Substitutions in an antibody Fv against ribonuclease P protein

The target was the ribonuclease P protein component from Caldanaerobius: MLHTIRLKRSDDFKNVFENGRYLSNEYFVVYYFKNGLNYNRVGFSSSKRIGKKVRRNRAKRLLKEVYRINEENIKKGYDIVLIARDGIFEVDFYKLQETFILTLKRGNLIAD

The starting Fv, with VH and VL each numbered sequentially, was: VH: DVQLQESGPGLVKPSQSLSLTCTVTGYSITRVNYWNWIRQFPGNELEWMGYIDDTGYTYYNPSLKSRISITRDTSKNQFFLQLNPVTTEDTATYYCARAGILDSYFDYWGQGTLVTVSA VL: DIKMTQSPSLMSASPGEKVTMTCSASSSSDAFYWYQQKPRSSPKPWIYLTSKLASGVPARFSGSGSGTSYSLTISSMEAEDAATYYCQQLEYNLPTFGAGTKLEIK

Modelled complex:
């Protein structure tokens, strides 16, 4: 990732879940919280409803890829947690990316 | 504190529709979670029936798919079960329950409401 | 169709005894749960993700297992532990419960 680091600490995930805003669709949930830094921190997770670990890891990898491709268009200064849902496999990558951009735009996370 | 409470008629005639309401307090049903119906038969066996999630997406137990509908009213913070038609085999205690998105266990349950299907 | 088999269906234990009950699934699962239910009460979350204790569950409880075989253990039985315990697995968005193990105090 060019200018985003990974969110790793459980307390940082908890802060985003408890104090952040969120937007949801059938493919993923995005939680976000203004962190006061000049860069983003991003975490990736998946619902147990997706299935076994291999399938959950595939879902997380799709979210990592869509974030990586669009990272330069994302506003800086946010802690972001992306959670994959089971619907993520019902859509091709182009639709997932389109939904990702539109969702982040609704959250005012896309730089103009 | 999150609380769930089932309500609806306790007696339903065979071939008619069972309709139940779950009223949720202390937490918005539009926050990220799964909102479930689970029933317990007189022999104490538990059956998961289905959910409606925070986006309004529903998923049903295949055994019930032709008879079940789960809906919600976000303005009242309620979600609903409809089972149609019912038989005496549908006599059970009906629970509503919340499950989190990540760990997906049923962390809050209502008190349960007994529904008897009898002529 | 995933079939869950709990064993035994009924058991008794004296205070202080170690208690172990088992649950097996017809296919492998890595999302596995236990619930406690007392008479006239709703089930309560007890153990989640095989071995993690739900909030308020006493440390004498433990969970273990992998693949198709799982267990709940009470290191030292107490009278308040008398209840019915249900296992539950989660496979592709479909929760399935065992028939329960009723645990009585002697």
């Amino acid at each position: 990732m060019l200018h985003t680091i990974r969110l790793k600490r459980s307390d940082d995930f908890k802060n985003v879940f408890e104090n952040g805003r969120y937007l949801s669709n059938e493919y993923f949930v995005v939680y976000y919280f203004k962190n006061g830094l000049n860069y983003n921190r991003v975490g990736f997770s998946s619902s147990k409803r997706i299935g076994k670990k291999v399938r959950r890891n595939r879902a997380k990898r799709l979210l990592k890829e869509v974030y990586r491709i669009n990272e330069e268009n994302i506003k800086k200064g946010y802690d972001i947690v992306l959670i994959a849902r089971d619907g993520i496999f019902e859509v091709d990558f182009y639709k997932l990316q389109e939904t990702f951009i539109l969702t982040l735009k609704r959250g005012n996370l896309i730089a103009d | 504190d999150v609380q769930l409470q089932e309500s609806g008629p306790g007696l339903v005639k065979p071939s008619q529709s069972l309709s139940l309401t779950c009223t949720v307090t202390g937490y918005s049903i539009t926050r990220v979670n799964y909102w479930n119906w689970i029933r317990q038969f007189p022999g104490n066996e538990l059956e998961w029936m289905g959910y409606i999630d925070d986006t309004g997406y529903t998923y049903y137990n295949p055994s019930l798919k032709s008879r079940i509908s789960i809906t919600r009213d976000t303005s009242k913070n309620q979600f609903f079960l409809q089972l149609n038609p019912v038989t005496t085999e549908d006599t059970a205690t009906y629970y509503c329950a919340r499950a989190g998105i990540l760990d997906s266990y049923f962390d809050y349950w209502g008190q349960g409401t007994l529904v008897t299907v009898s002529a | 169709d995933i079939k869950m088999t709990q064993s035994p269906s009924l058991m008794s234990a004296s205070p202080g005894e170690k208690v172990t009950m088992t649950c097996s699934a017809s296919s492998s699962s890595d999302a596995f749960y236990w619930y406690q239910q007392k008479p006239r009460s709703s089930p309560k979350p007890w153990i989640y993700l095989t071995s993690k204790l739900a909030s308020g569950v006493p440390a004498r409880f433990s969970g273990s297992g992998s693949g198709t075989s799982y267990s709940l253990t009470i290191s030292s039985m107490e009278a308040e532990d008398a209840a019915t315990y249900y296992c539950q697995q989660l496979e592709y968005n479909l929760p399935t419960f065992g028939a329960g193990t009723k645990l009585e105090i002697k």

Every structure described here, and every gain, loss or tie, was a computational estimate rather than a measurement.

The first variant, Y to Q at position 34 and Y to L at position 51 of VH, underperformed the starting design in silico. Both tyrosines had rested against target R49, as did their replacements. Aromatic rings offer arginine a broad face that glutamine and leucine lack, which may explain the loss.

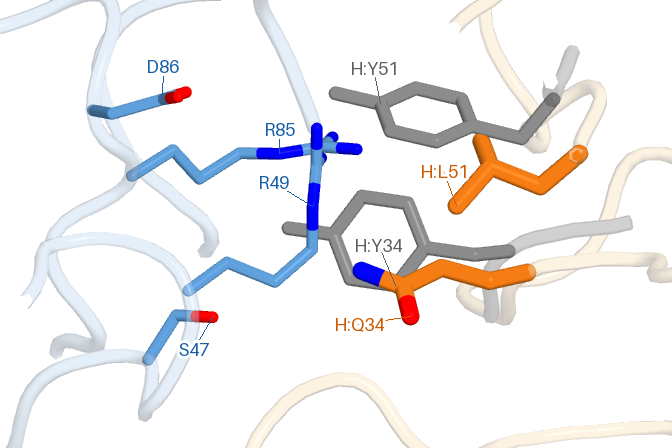
VH Y34Q and Y51L near target R49, R85 and D86, with old side chains gray, new ones orange and target residues blue. The close-ups each come from a single predicted structure, whose polar contacts are dashed; only those that persist from model to model count as bonds in the text.

Changing L to Y at VH position 102, N to V at VL position 93 and P to Y at VL position 95 also underperformed. Y102 gave up the leucine's hydrophobic contact with target F17 and I83 and its backbone hydrogen bond to K48. V93 lost the asparagine's hydrogen bonds to target R49 and D86. New bonds, including one from Y95 to R49, apparently did not compensate.

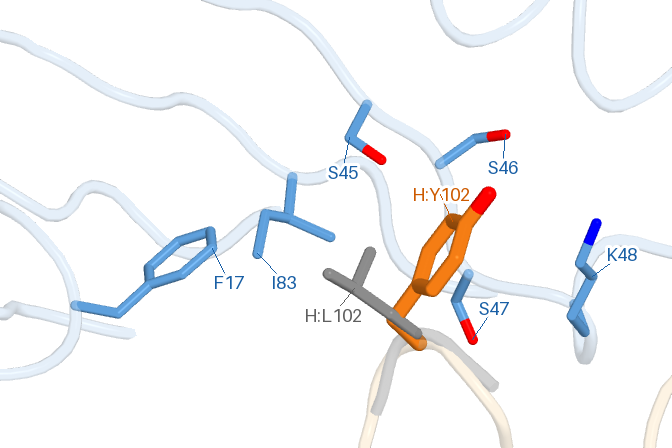
VH L102Y near target F17, K48 and I83.

E to D at VL position 91 left performance essentially unchanged. The glutamate had lain against target K52, whereas the shorter aspartate kept the charge but only grazed the lysine.

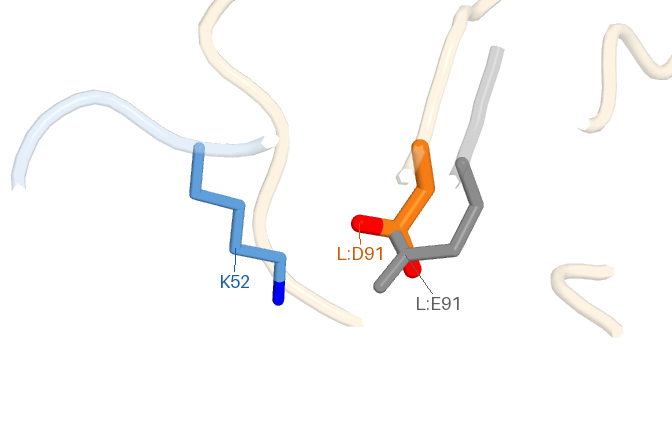
VL E91D beside target K52.

A VH variant with V to F at position 32, Y to F at position 34 and S to R at position 104 underperformed severely. No reliable complex was predicted, so the cause was uncertain. Phenylalanine may have crowded the valine's site on target Y22 and V29, or arginine may have been repelled by target K48 and R49.

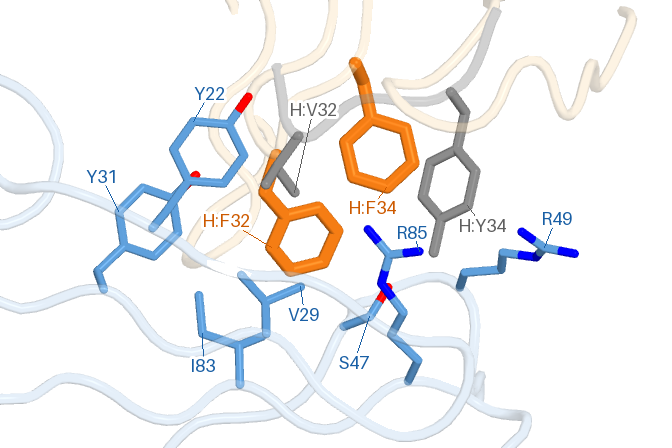
VH V32F and Y34F near target Y22, V29 and R49.

On its own, D to F at VL position 30 underperformed by a wide margin. The aspartate had formed a salt bridge with target R56, and without it the Fv could not be placed with confidence. This basic patch probably needed a countercharge.

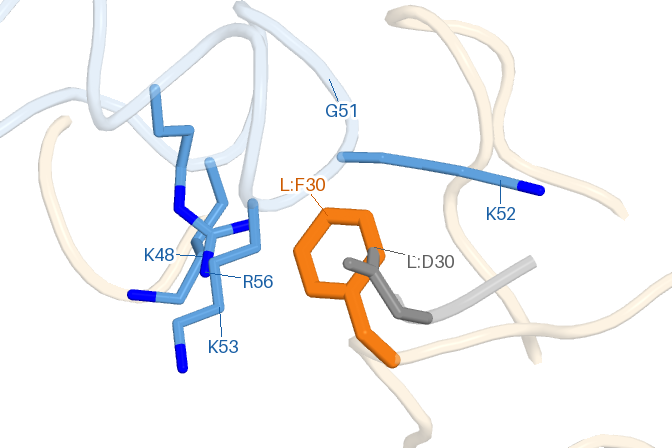
VL D30F near target K52, K53 and R56.

Y to R at VH position 57, with E to D at position 91 and Y to E at position 92 of VL, outperformed the starting design and became the running best. Y57 had only brushed target E26, but R57 lay against it and formed salt bridges with D86 and E90. D91 now paired with target K52, while E92 largely surrendered the tyrosine's contact with G51 and R55. Better charge matching was a plausible cause, although D91 alone had been neutral.

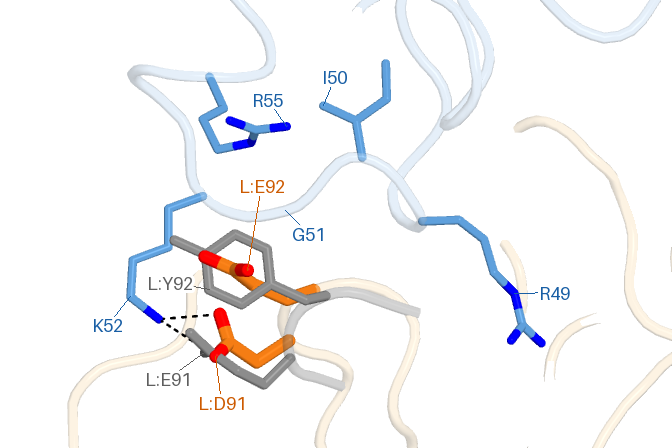
VL Y92E and E91D near target G51, K52 and R55.

S to G at VH position 104 performed on a par with the running best and was not kept. The serine had only skirted target S47, K48 and R49, so there seemed little to lose.

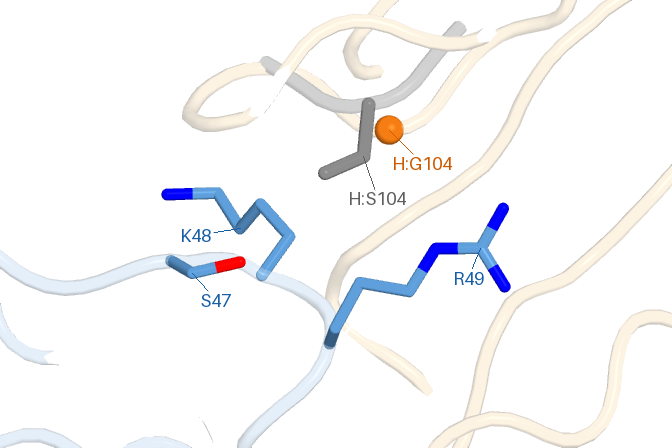
VH S104G near target S47, K48 and R49.

The variant with Y to S at VH position 34 underperformed heavily. In the running best, the tyrosine rested on target R49 and hydrogen bonded to D86, while the serine variant yielded no dependable model. Serine presumably lacked the reach for either role.

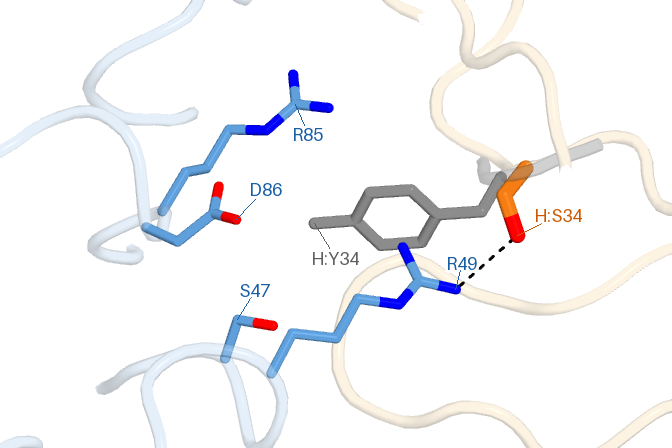
VH Y34S near target R49, R85 and D86.

With A to T at VL position 31, the Fv outperformed the running best and replaced it. Alanine had scarcely reached target K48, whereas threonine settled against it, probably filling a small gap beside the lysine.

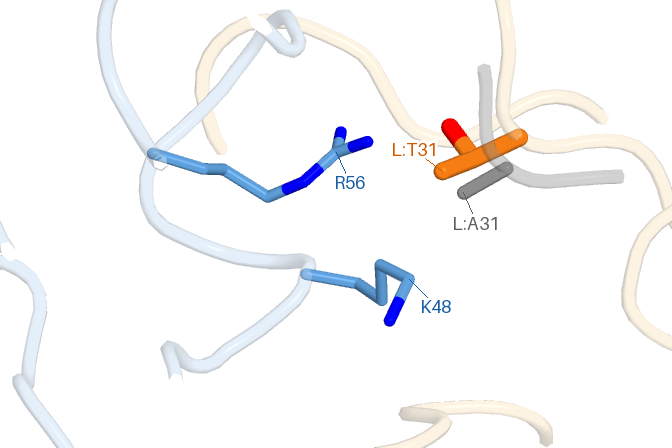
VL A31T near target K48 and R56.

N to A at VH position 33 together with P to D at VL position 95 outperformed the running best by a large margin, and both were carried forward. The proline had merely leaned on target R49, but the aspartate formed a salt bridge with it. Position 33 went from no consistent contact to a faint one with target R85. The charge pair was the likelier contributor, though neither substitution was tested alone.

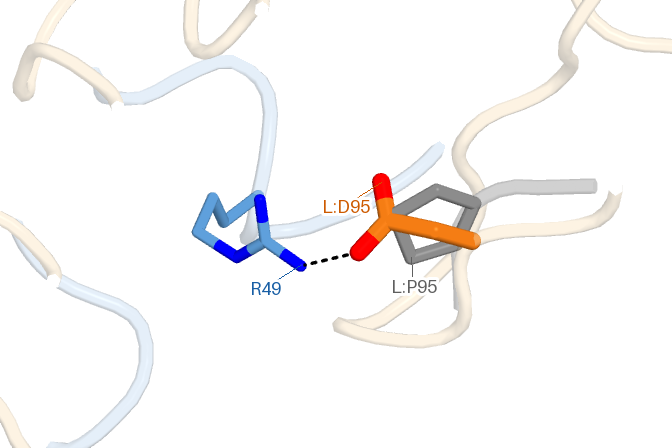
VL P95D beside target R49.

Combining D to Y at VH position 103 with S to D at VL position 27 made no appreciable difference, and neither was retained. Position 103 remained at the fringe of target K48, while D27 turned a glancing contact with target K52 into a salt bridge. That lysine already had VL D91 as a partner, so another may have added little.

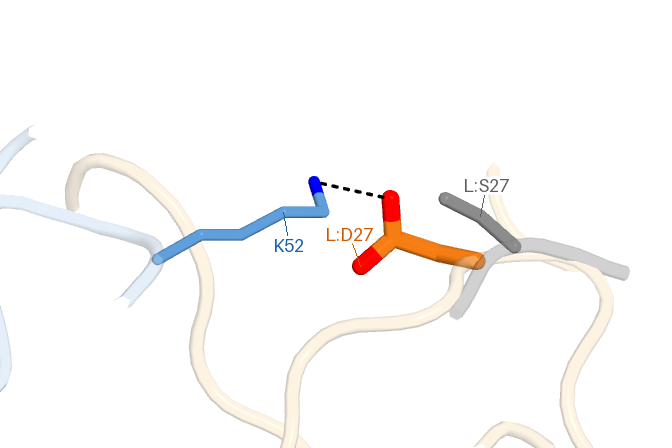
VL S27D beside target K52.

Three conservative substitutions, T to S at position 55 and I to V at position 101 of VH and D to E at VL position 95, together underperformed the running best. S55 lost touch with target N25, and V101 kept V29 and R85 but no longer reached I83. E95 preserved the salt bridge to target R49, though VH R57 lost its bridge to E90. Side-chain length appeared to matter even with the chemistry conserved.

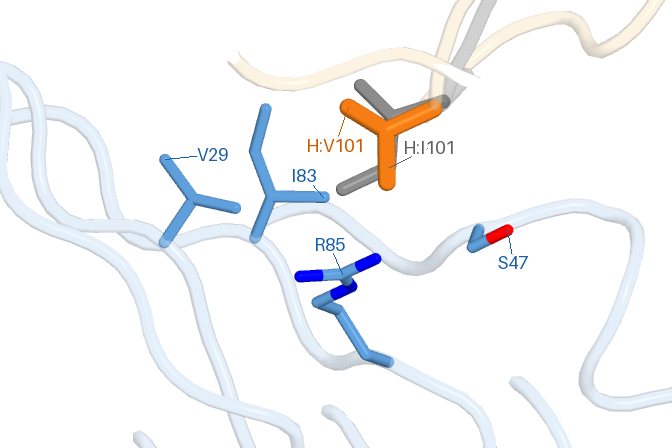
VH I101V near target V29, I83 and R85.

In VH, D to Y at position 54 with L to I at position 102 underperformed markedly. The binding pose shifted, and Y54 lay on target V29 instead of bonding to S24 and R85 as the aspartate had. I102 touched target F13 and F17 but lost I83 and the backbone bond to K48. VH D53 also parted from R85, suggesting that the acidic pair had helped hold the Fv in position.

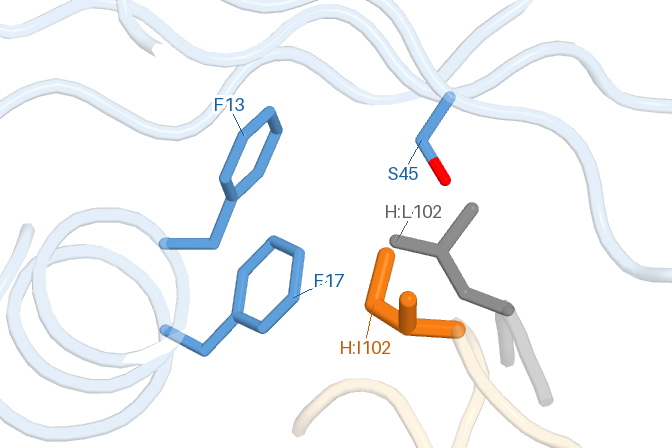
VH L102I near target F13 and F17, with the old binder laid onto the new pose.

S to T at VH position 104 matched the running best without displacing it. The serine by now rested against target R49, and threonine did the same, its extra methyl group bringing no evident benefit.

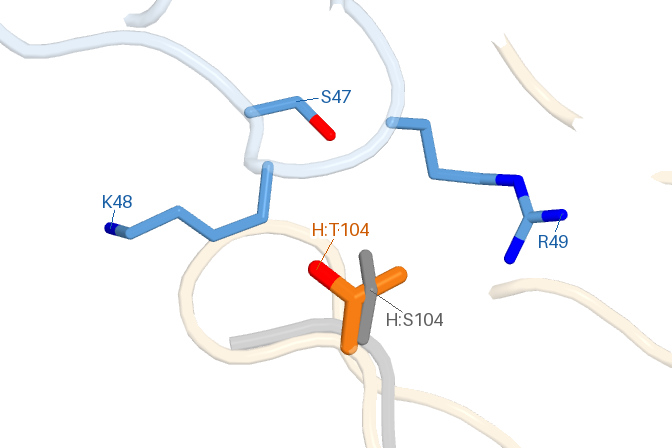
VH S104T near target K48 and R49.

A large underperformance followed R to Y at position 57 and S to Y at position 104 of VH. Restoring Y57 removed the salt bridges to target D86 and E90. Y104 gained contact with target K48 and a hydrogen bond to R49, but VL L90 lost K48 and VL D91 lost K52. The missing charge, crowding by the new ring, or both could have been responsible.

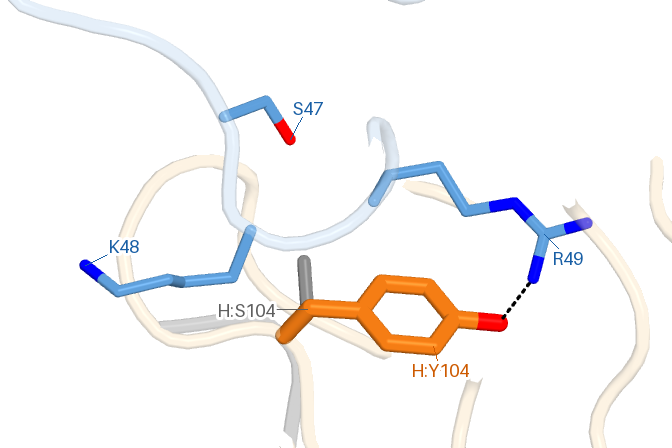
VH S104Y near target K48 and R49.

The single substitution N to S at VL position 93 underperformed in silico. The asparagine had linked target R49 and D86 through hydrogen bonds. Serine still bonded to R49 but not to D86, so the longer amide was probably needed to span the two.

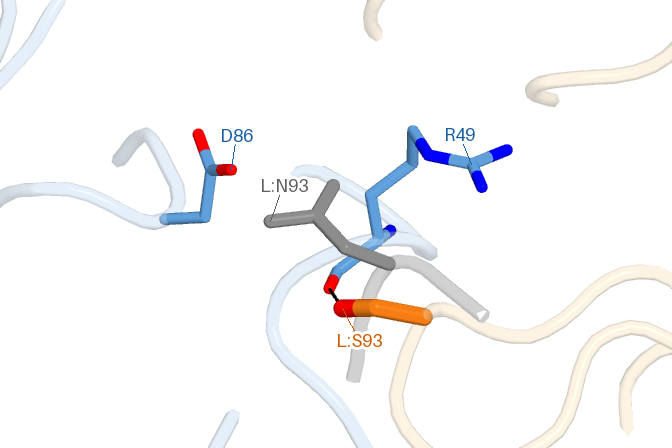
VL N93S near target R49 and D86.

D to Y at position 54 and R to L at position 57 of VH, with Y to F at VL position 33, underperformed greatly. The pose moved, and Y54 lay on target V29, offering R85 a hydrogen bond in place of a salt bridge. L57 could not pair with target D86 or E90, and F33 lost a marginal contact with K48. The loss of charge pairing in CDR-H2 was the likeliest cause.

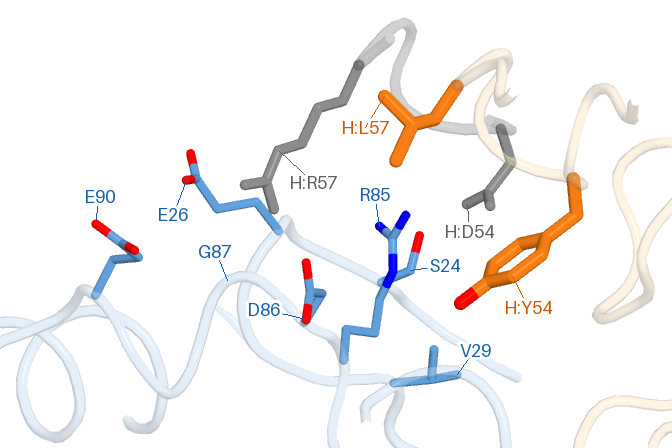
VH D54Y and R57L near target V29, R85, D86 and E90.

The overall best design carried A33 and R57 in VH and T31, D91, E92 and D95 in VL. It far outperformed the starting design in silico, with a confidently predicted interface: VH: DVQLQESGPGLVKPSQSLSLTCTVTGYSITRVAYWNWIRQFPGNELEWMGYIDDTGRTYYNPSLKSRISITRDTSKNQFFLQLNPVTTEDTATYYCARAGILDSYFDYWGQGTLVTVSA VL: DIKMTQSPSLMSASPGEKVTMTCSASSSSDTFYWYQQKPRSSPKPWIYLTSKLASGVPARFSGSGSGTSYSLTISSMEAEDAATYYCQQLDENLDTFGAGTKLEIK

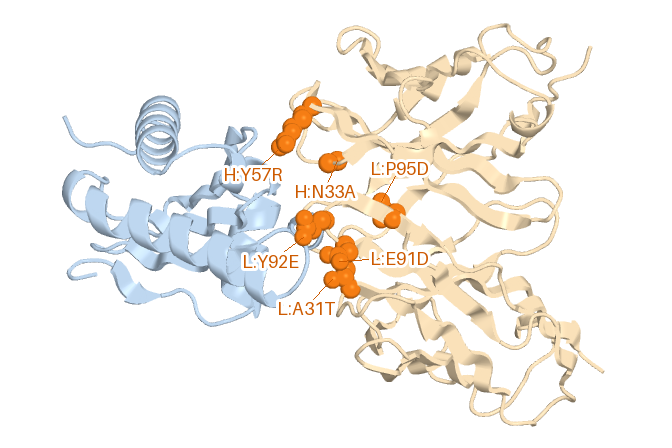
The final complex, with the target pale blue, the binder pale orange and side chains that differ from the start shown as orange spheres.

Against this target, the predictions favored charges matched to local partners: aspartates at VL 30, 91 and 95 for target R56, K52 and R49, aspartates at VH 53 and 54 for target R85, and arginine at VH 57 for target D86 and E90. Target R49 was the hub, also met by tyrosines at VH 34 and 51 and asparagine at VL 93. The preferred designs kept aliphatic VH V32, I101 and L102 against target Y22, V29, I83 and F17, and set threonine at VL 31 against target K48.

The predictions disfavored exchanging the paired charges for hydrophobic or aromatic groups, and shortening VH Y34 or VL N93. VH 104 tolerated small residues, whereas large ones there appeared only in much poorer variants. A further acid aimed at target K52 brought no evident gain.